Minibinder design against deoxyuridine 5'-triphosphate nucleotidohydrolase

The target, deoxyuridine 5'-triphosphate nucleotidohydrolase: MTSASESAPAVSSPPAKRVKTDEATTTTMPAAAAAAATEQVPSLQVKKLSPAGRLPTRGSAFAAGYDLYAAKDTTVPARGKVLVDTDISIAVPAGTYGRIAPRSGLASKHFIDTGAGVIDADYRGQVKVLLFNHAEADYAIKEGDRIAQLVLERIVTPDVVEVEELQESVRGAGGFGSTGYGNTN

The starting binder: SSREEAQRALSAFSERMNEPSAEEFIREVLGFSREDRELLVHILERWKEGFPRGSEERRILEEVIRRLR

Folding the sequences together gives this model.
């Protein structure tokens, strides 16, 4: 949207500090208090299950997920699969779930994908990563390699209510227009 | 082989990950066997899950998947 254009063009200095004339002490509660308020999301808690466990890490502040690491050497056989230990257990924040997604390079260059991995907020078993190798050659994984990423997503879990009818939406039931012209491209 | 061609095509698309490369990829993949097309769609679906919702990469992947079914 606005790119990193939070156009702090006044970045010529930490201007907030220079305006610390405290023009109103009542309003000088620094932005730090507001920033602290934005940290309401609980931490991702991680327990190492062995010395080989590695904490998930993000490649950048804007990465979608956290890298997950192999706890030992293993091979994903050509056209086969392997369940890879991470030697960690996690507790995702309440109101979220964890899902395991492929690393881009493994997917796009090596034809490696993951089995669907949903980690509920109350799951405390080891995080394991199922890798499928669709290529014609074995793929070698070394201890400490990044093998997948963990993505945390907010969810809601409302009560289920049966209804006789659903209200119409803009999209409706079919995706065709209403007229039956069948204007599909 | 056909599996190796599919892997090569995906890798080439991933190097650019833009609309022109997506169009080239789609055109090539439509000529592959049904088995290889279905495999590619499966891999694309898993791969897109690693991009943030709303990202350009995810949008491009969603469109590619939609066109390949």
């Amino acid at each position: 949207m606005t790119s990193a254009s939070e156009s702090a063009p006044a970045v010529s200095s930490p201007p907030a500090k220079r305006v610390k004339t405290d023009e109103a002490t009542t309003t000088t509660m620094p932005a730090a208090a507001a920033a602290a308020a934005t940290e309401q999301v609980p931490s991702l808690q991680v327990k190492k299950l062995s010395p080989a466990g590695r904490l998930p890490t993000r490649g950048s502040a804007f990465a979608a997920g956290y890298d997950l690491y192999a706890a030992k050497d293993t091979t994903v056989p050509a056209r086969g699969k392997v369940l890879v230990d991470t030697d960690i257990s996690i507790a995702v924040p309440a109101g979220t779930y964890g899902r395991i997604a492929p690393r881009s390079g493994l997917a796009s260059k090596h034809f490696i994908d993951t089995g669907a991995g949903v980690i509920d907020a109350d799951y405390r078993g080891q995080v394991k990563v199922l890798l499928f190798n669709h290529a014609e050659a074995d793929y070698a994984i070394k201890e400490g390699d990044r093998i997948a990423q963990l993505v945390l997503e907010r969810i809601v879990t409302p009560d289920v209510v049966e209804v006789e009818e659903l209200q119409e939406s803009v999209r409706g039931a079919g995706g065709f227009g209403s007229t039956g012209y069948g204007n599909t491209n | 082989s056909s599996r190796e061609e599919a892997q090569r095509a995906l890798s080439a698309f991933s190097e650019r990950m833009n609309e022109p490369s997506a169009e080239e990829f789609i055109r090539e993949v439509l000529g592959f066997s049904r088995e290889d097309r279905e495999l590619l769609v499966h891999i694309l679906e898993r791969w897109k899950e690693g991009f943030p919702r709303g990202s350009e990469e995810r949008r491009i992947l969603e469109e590619v998947i939609r066109r390949l079914r």

All structures and effects on binding described here came from computational prediction, not laboratory measurement.

1. Under A to M at position 6, V to I at 41 and I to F at 43, the predicted interface became stronger. In binder helix 3, I43 had rested against target F111 and H134; F43 kept both and also reached A107, I112 and D113. Binder M6 stayed on target F111, and position 41 had no consistent contact before or after. Binder E15 lost its salt bridge to target K109, and binder R3 and L10 lost some packing. The ring's broader coverage plausibly outweighed those losses, though no edit was isolated. This variant became the parent.

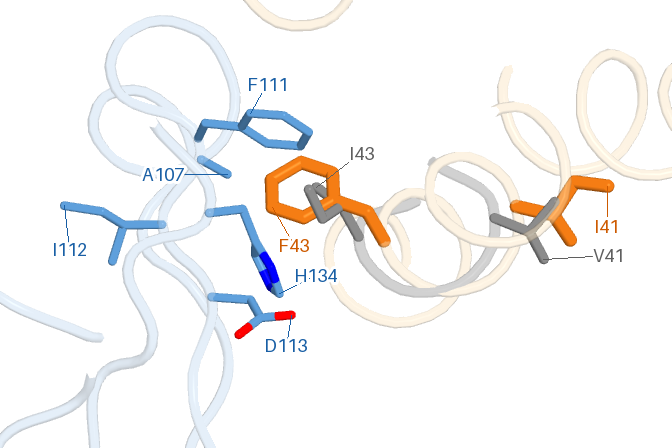
I to F at 43 and V to I at 41, with old side chains gray, new ones orange, and target A107, F111, I112, D113 and H134 blue. Only one of the repeated predictions is pictured each time, with dashes for its possible hydrogen bonds; a bond that most other predictions lack is treated as absent in the text.

2. After R to F at position 3, S to Q at 11 and W to N at 47, the binder showed a large loss in predicted affinity relative to the parent. It could not be placed reliably on the target. Binder R3 and S11 had hydrogen bonded to the backbone of target H134 and S108, respectively, while binder W47 had bonded to target S104 and covered A107 and S108. Any of the edits could have contributed.

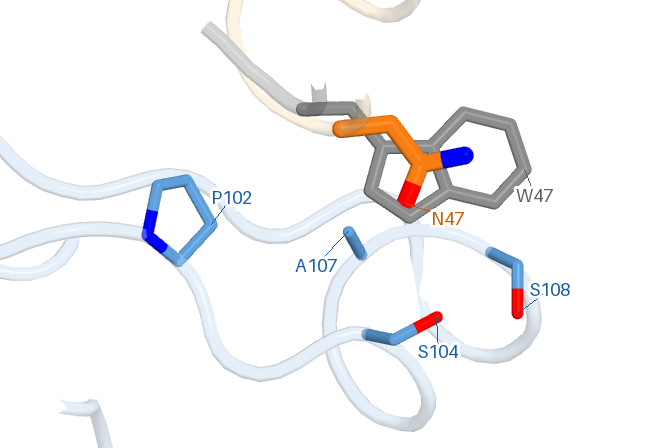
W to N at 47, laid onto the parent's pose, with target P102, S104, A107 and S108.

3. Introducing E to I at position 4 and Q to M at 7 lowered predicted binding. Position 4 hardly engaged the target either way. Binder M7 lay against target H110, F111 and A135, but lacked the amide with which Q7 had bonded to the target's K109 backbone. The backbone bond between binder S11 and target S108 also went. Extra packing apparently did not repay the lost hydrogen bonds.

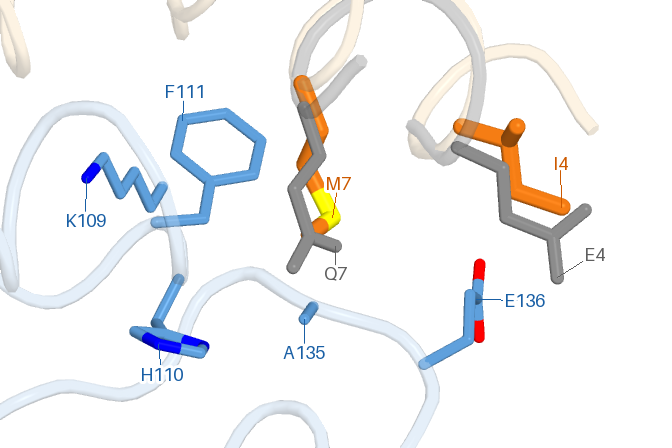
Q to M at 7 and E to I at 4, with target K109, H110, F111, A135 and E136.

4. With A to E at position 12 and E to D at 15, binding was predicted to improve. Binder E15 had only grazed target K109, whereas D15 formed a salt bridge with it, and binder S11 gained a hydrogen bond to the same lysine. Position 12 had no regular partner. The shorter acid may have held its charge in a better place, although a contribution from E12 could not be excluded. Both edits were carried forward.

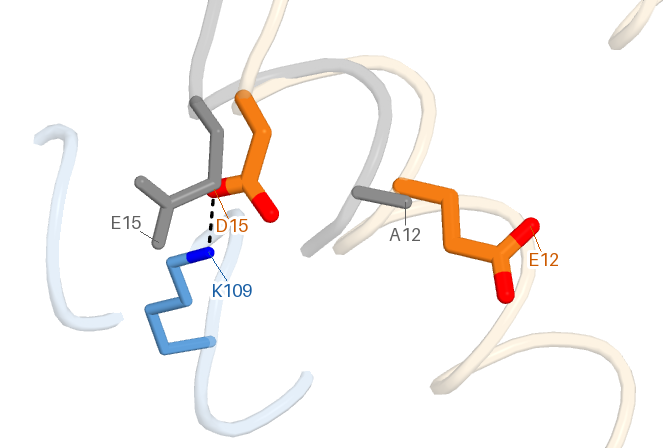
E to D at 15 and A to E at 12, with target K109.

5. Under E to K at position 28, the modelled interface became weaker. Neither residue, in binder helix 2, made lasting contact with the target, so the contacts did not explain the cost of this charge reversal.

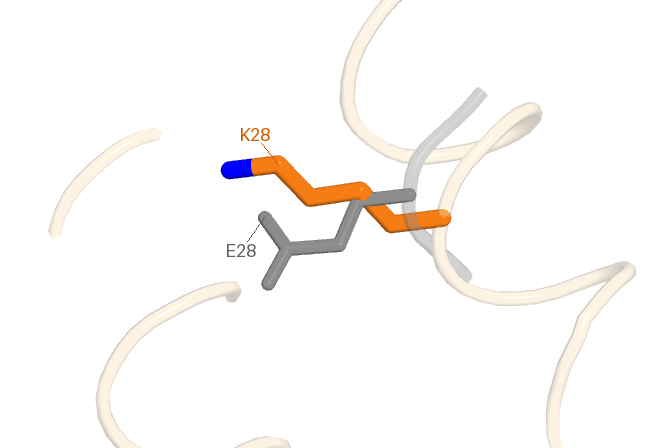
E to K at 28, with no target residue near enough to draw.

6. After E to W at position 49 and P to L at 52, computed affinity fell far below the parent's. Binder W49 kept the backbone hydrogen bond to target R99 and lay against it, but could not form glutamate's salt bridge. Binder L52, in the loop after helix 3, met target A64 as proline had. Binder R46 traded hydrogen bonds to target I100 and T114 for a salt bridge with D113. Losing the R99 charge pair or proline's rigidity could each have mattered.

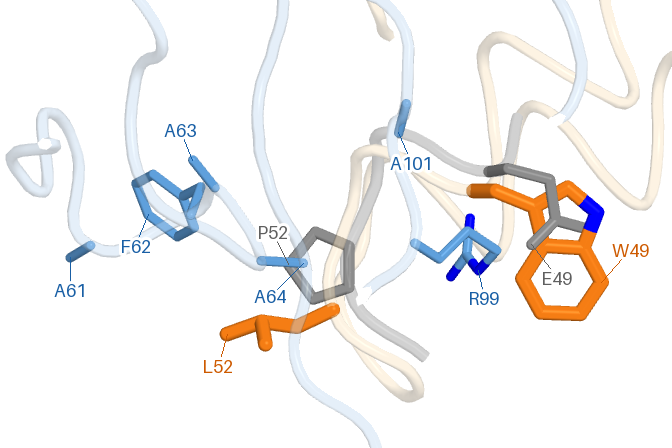
E to W at 49 and P to L at 52, with target A61 to A64, R99 and A101.

7. Introducing R to I at position 46 and R to K at 69 sharply lowered predicted binding, and no dependable complex emerged. Binder R46 had lain along target D113 and hydrogen bonded to I100 and T114, which isoleucine's side chain could not do. Position 69 had no steady partner and kept its charge, making 46 the likelier cause.

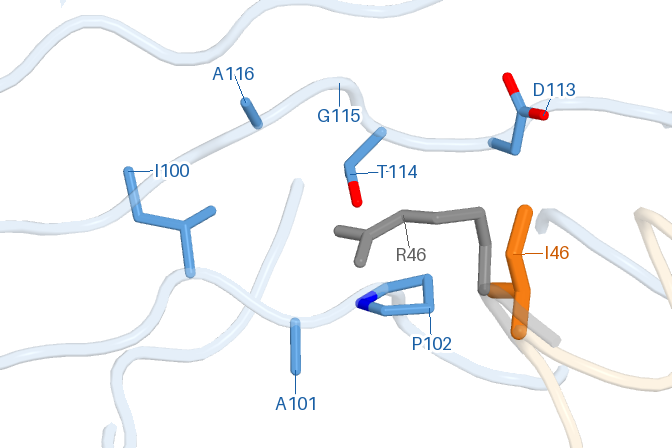
R to I at 46, with target I100 to P102 and D113 to A116.

8. With S to G at position 14, binding was expected to improve. Binder S14, in helix 1, had hydrogen bonded to target S108, which G14 merely brushed. The contacts did not explain the gain, and glycine usually costs helix stability. Perhaps removing the side chain eased a tight fit. This variant became the parent.

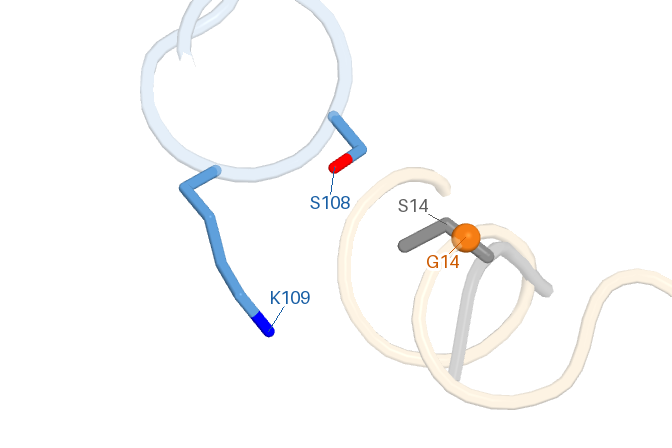
S to G at 14, with target S108 and K109.

9. Under W to N at position 47, this time alone, the predicted interface became much weaker. The indole's hydrogen bond to target S104 and its packing against A107 and S108 gave way to contact with L106. Binder S11 also lost its backbone bond to target S108. Asparagine seemed too small to replace a ring that supplied both a donor and a broad nonpolar face, and this edit may have sufficed to undo variant 2.

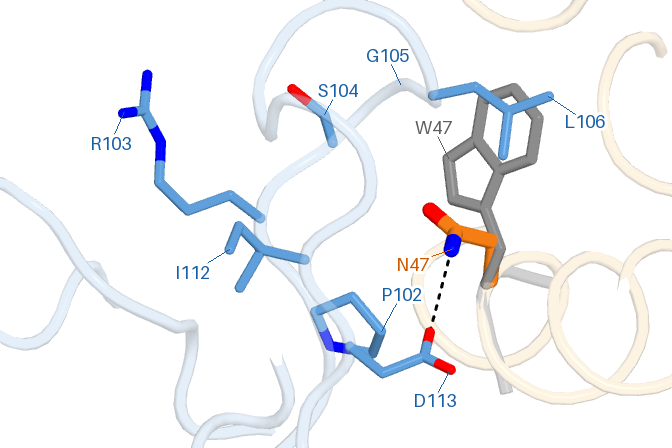
W to N at 47, with target P102 to L106, I112 and D113.

10. After R to G at position 3, R to S at 46 and F to H at 51, the binder showed a large loss in modelled affinity. Binder G3 made a backbone bond to target E136 but lacked arginine's packing and its bond to target H134. Binder S46 hydrogen bonded to target D113 but no longer reached the T114 backbone. Position 51 stayed marginal. Shortening either arginine, or both, was the likeliest explanation.

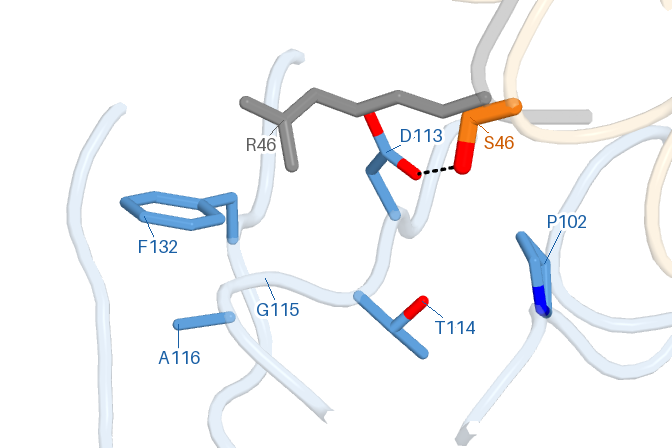
R to S at 46, with target P102, D113 to A116 and F132.

11. Introducing Q to F at position 7, R to E at 46 and F to G at 51 greatly lowered computed binding, leaving the binder's placement uncertain. The edits removed the amide that bonded to target K109, put an acid where arginine had met target D113, and stripped a ring from the binder's loop. Charge repulsion was plausible but could not be separated from the rest.

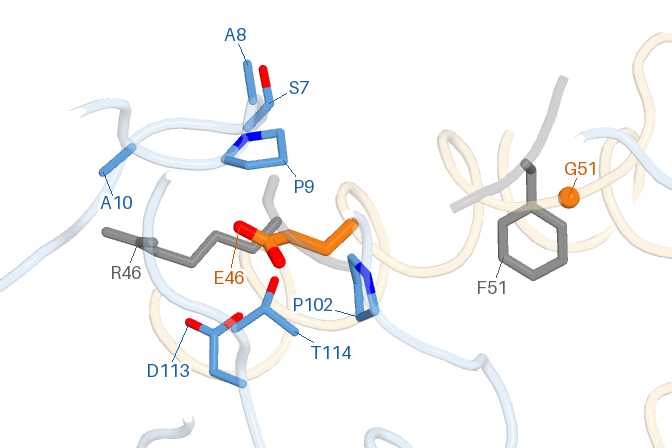
R to E at 46 and F to G at 51, with target S7 to A10, P102, D113 and T114.

12. With Q to W at position 7 alone, binding was predicted to be severely compromised, and no convincing arrangement was found. Binder Q7 had fitted against target F111 while bonding to the K109 backbone. Tryptophan probably could not reproduce that polar geometry, in keeping with the methionine and phenylalanine variants, and its bulk may have added strain.

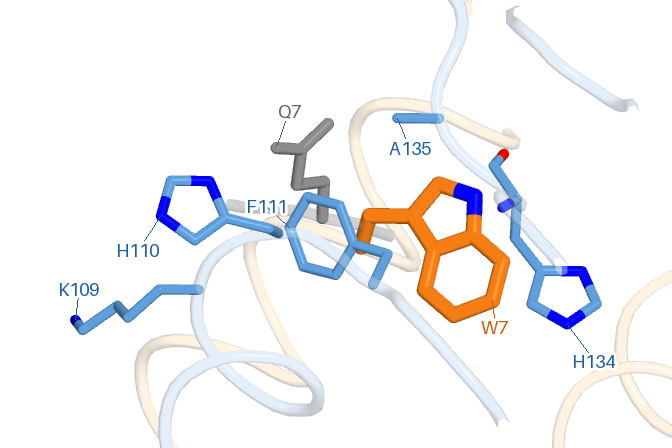
Q to W at 7, with target K109, H110, F111, H134 and A135.

13. Under L to G at position 40, the computed interface became far weaker, with no trustworthy bound structure. Binder L40 had been part of the nonpolar cluster around target F111. Glycine presumably left a hole there and may also have loosened helix 3.

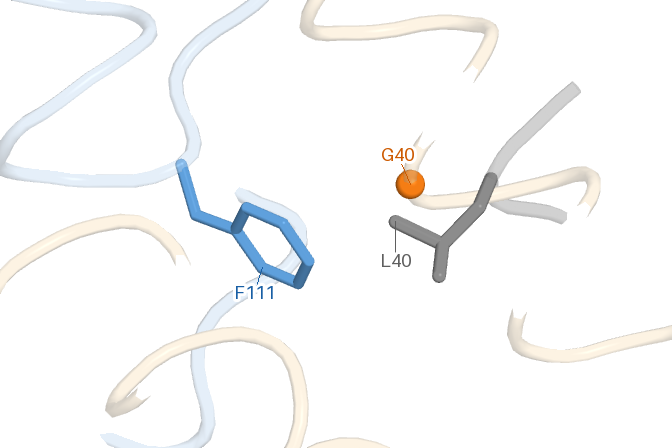
L to G at 40, with target F111.

14. After L to A at position 40 and R to K at 46, predicted affinity dropped steeply from the parent's, and the binding mode was unresolved. Alanine suited a helix but lacked leucine's reach toward target F111. Lysine kept the charge near target D113 but lacked arginine's flat, hydrogen bonding guanidinium. Either shortfall could have been responsible.

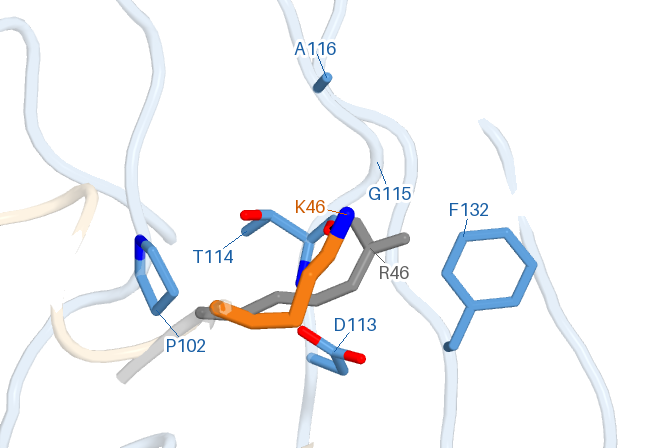
R to K at 46, with target P102, D113 to A116 and F132.

15. Introducing R to E at position 3 and F to W at 51 lowered expected binding by a wide margin, and the binder found no well-defined seat. Binder R3 had bonded to the target's H134 backbone and lain against R79 and E136. Glutamate might have suited target R79 but repelled E136, while the larger ring at 51 might have crowded the binder's loop.

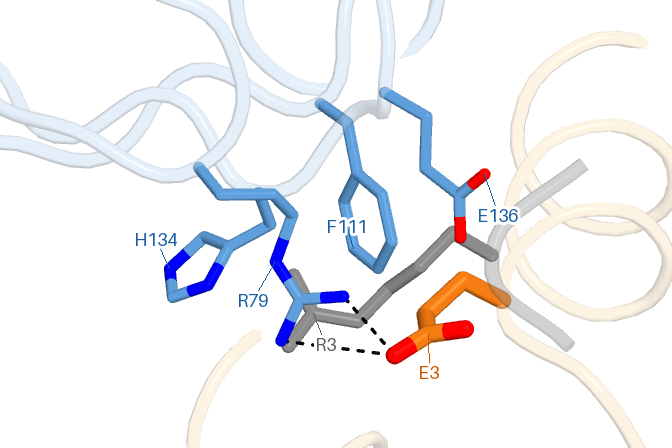
R to E at 3, with target R79, F111, H134 and E136.

The best design was variant 8, which carried M6, E12, G14, D15, I41 and F43. It was predicted to bind far better than the starting binder, and its interface was modelled with confidence.

Its sequence: SSREEMQRALSEFGDRMNEPSAEEFIREVLGFSREDRELLIHFLERWKEGFPRGSEERRILEEVIRRLR

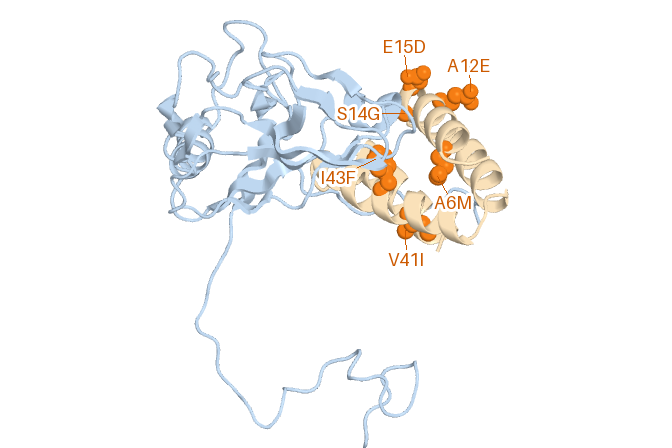
The final complex, with the target pale blue, the binder pale orange and side chains that differ from the start as orange spheres.

The predictions favored a binder that enclosed target F111 in nonpolar side chains from helices 1 and 3: M6, L10, L39, L40 and a broad aromatic at 43. Single edits gave the clearest support to leucine at 40, tryptophan at 47 against target S104, A107 and S108, glutamine at 7 for the target's K109 backbone, and glycine at 14. Combined edits pointed, less directly, to arginine at 46 beside target D113 and T114, arginine at 3 near target H134 and E136, aspartate at 15 for target K109, and glutamate at 49 for target R99.

The predictions disfavored shrinking binder L40 or W47, trading polar partners for hydrophobic bulk, and reversing the charge at 28, even though it lay outside the interface. Every variant that replaced binder R46, even with lysine, was predicted to bind far worse, although each also carried other edits.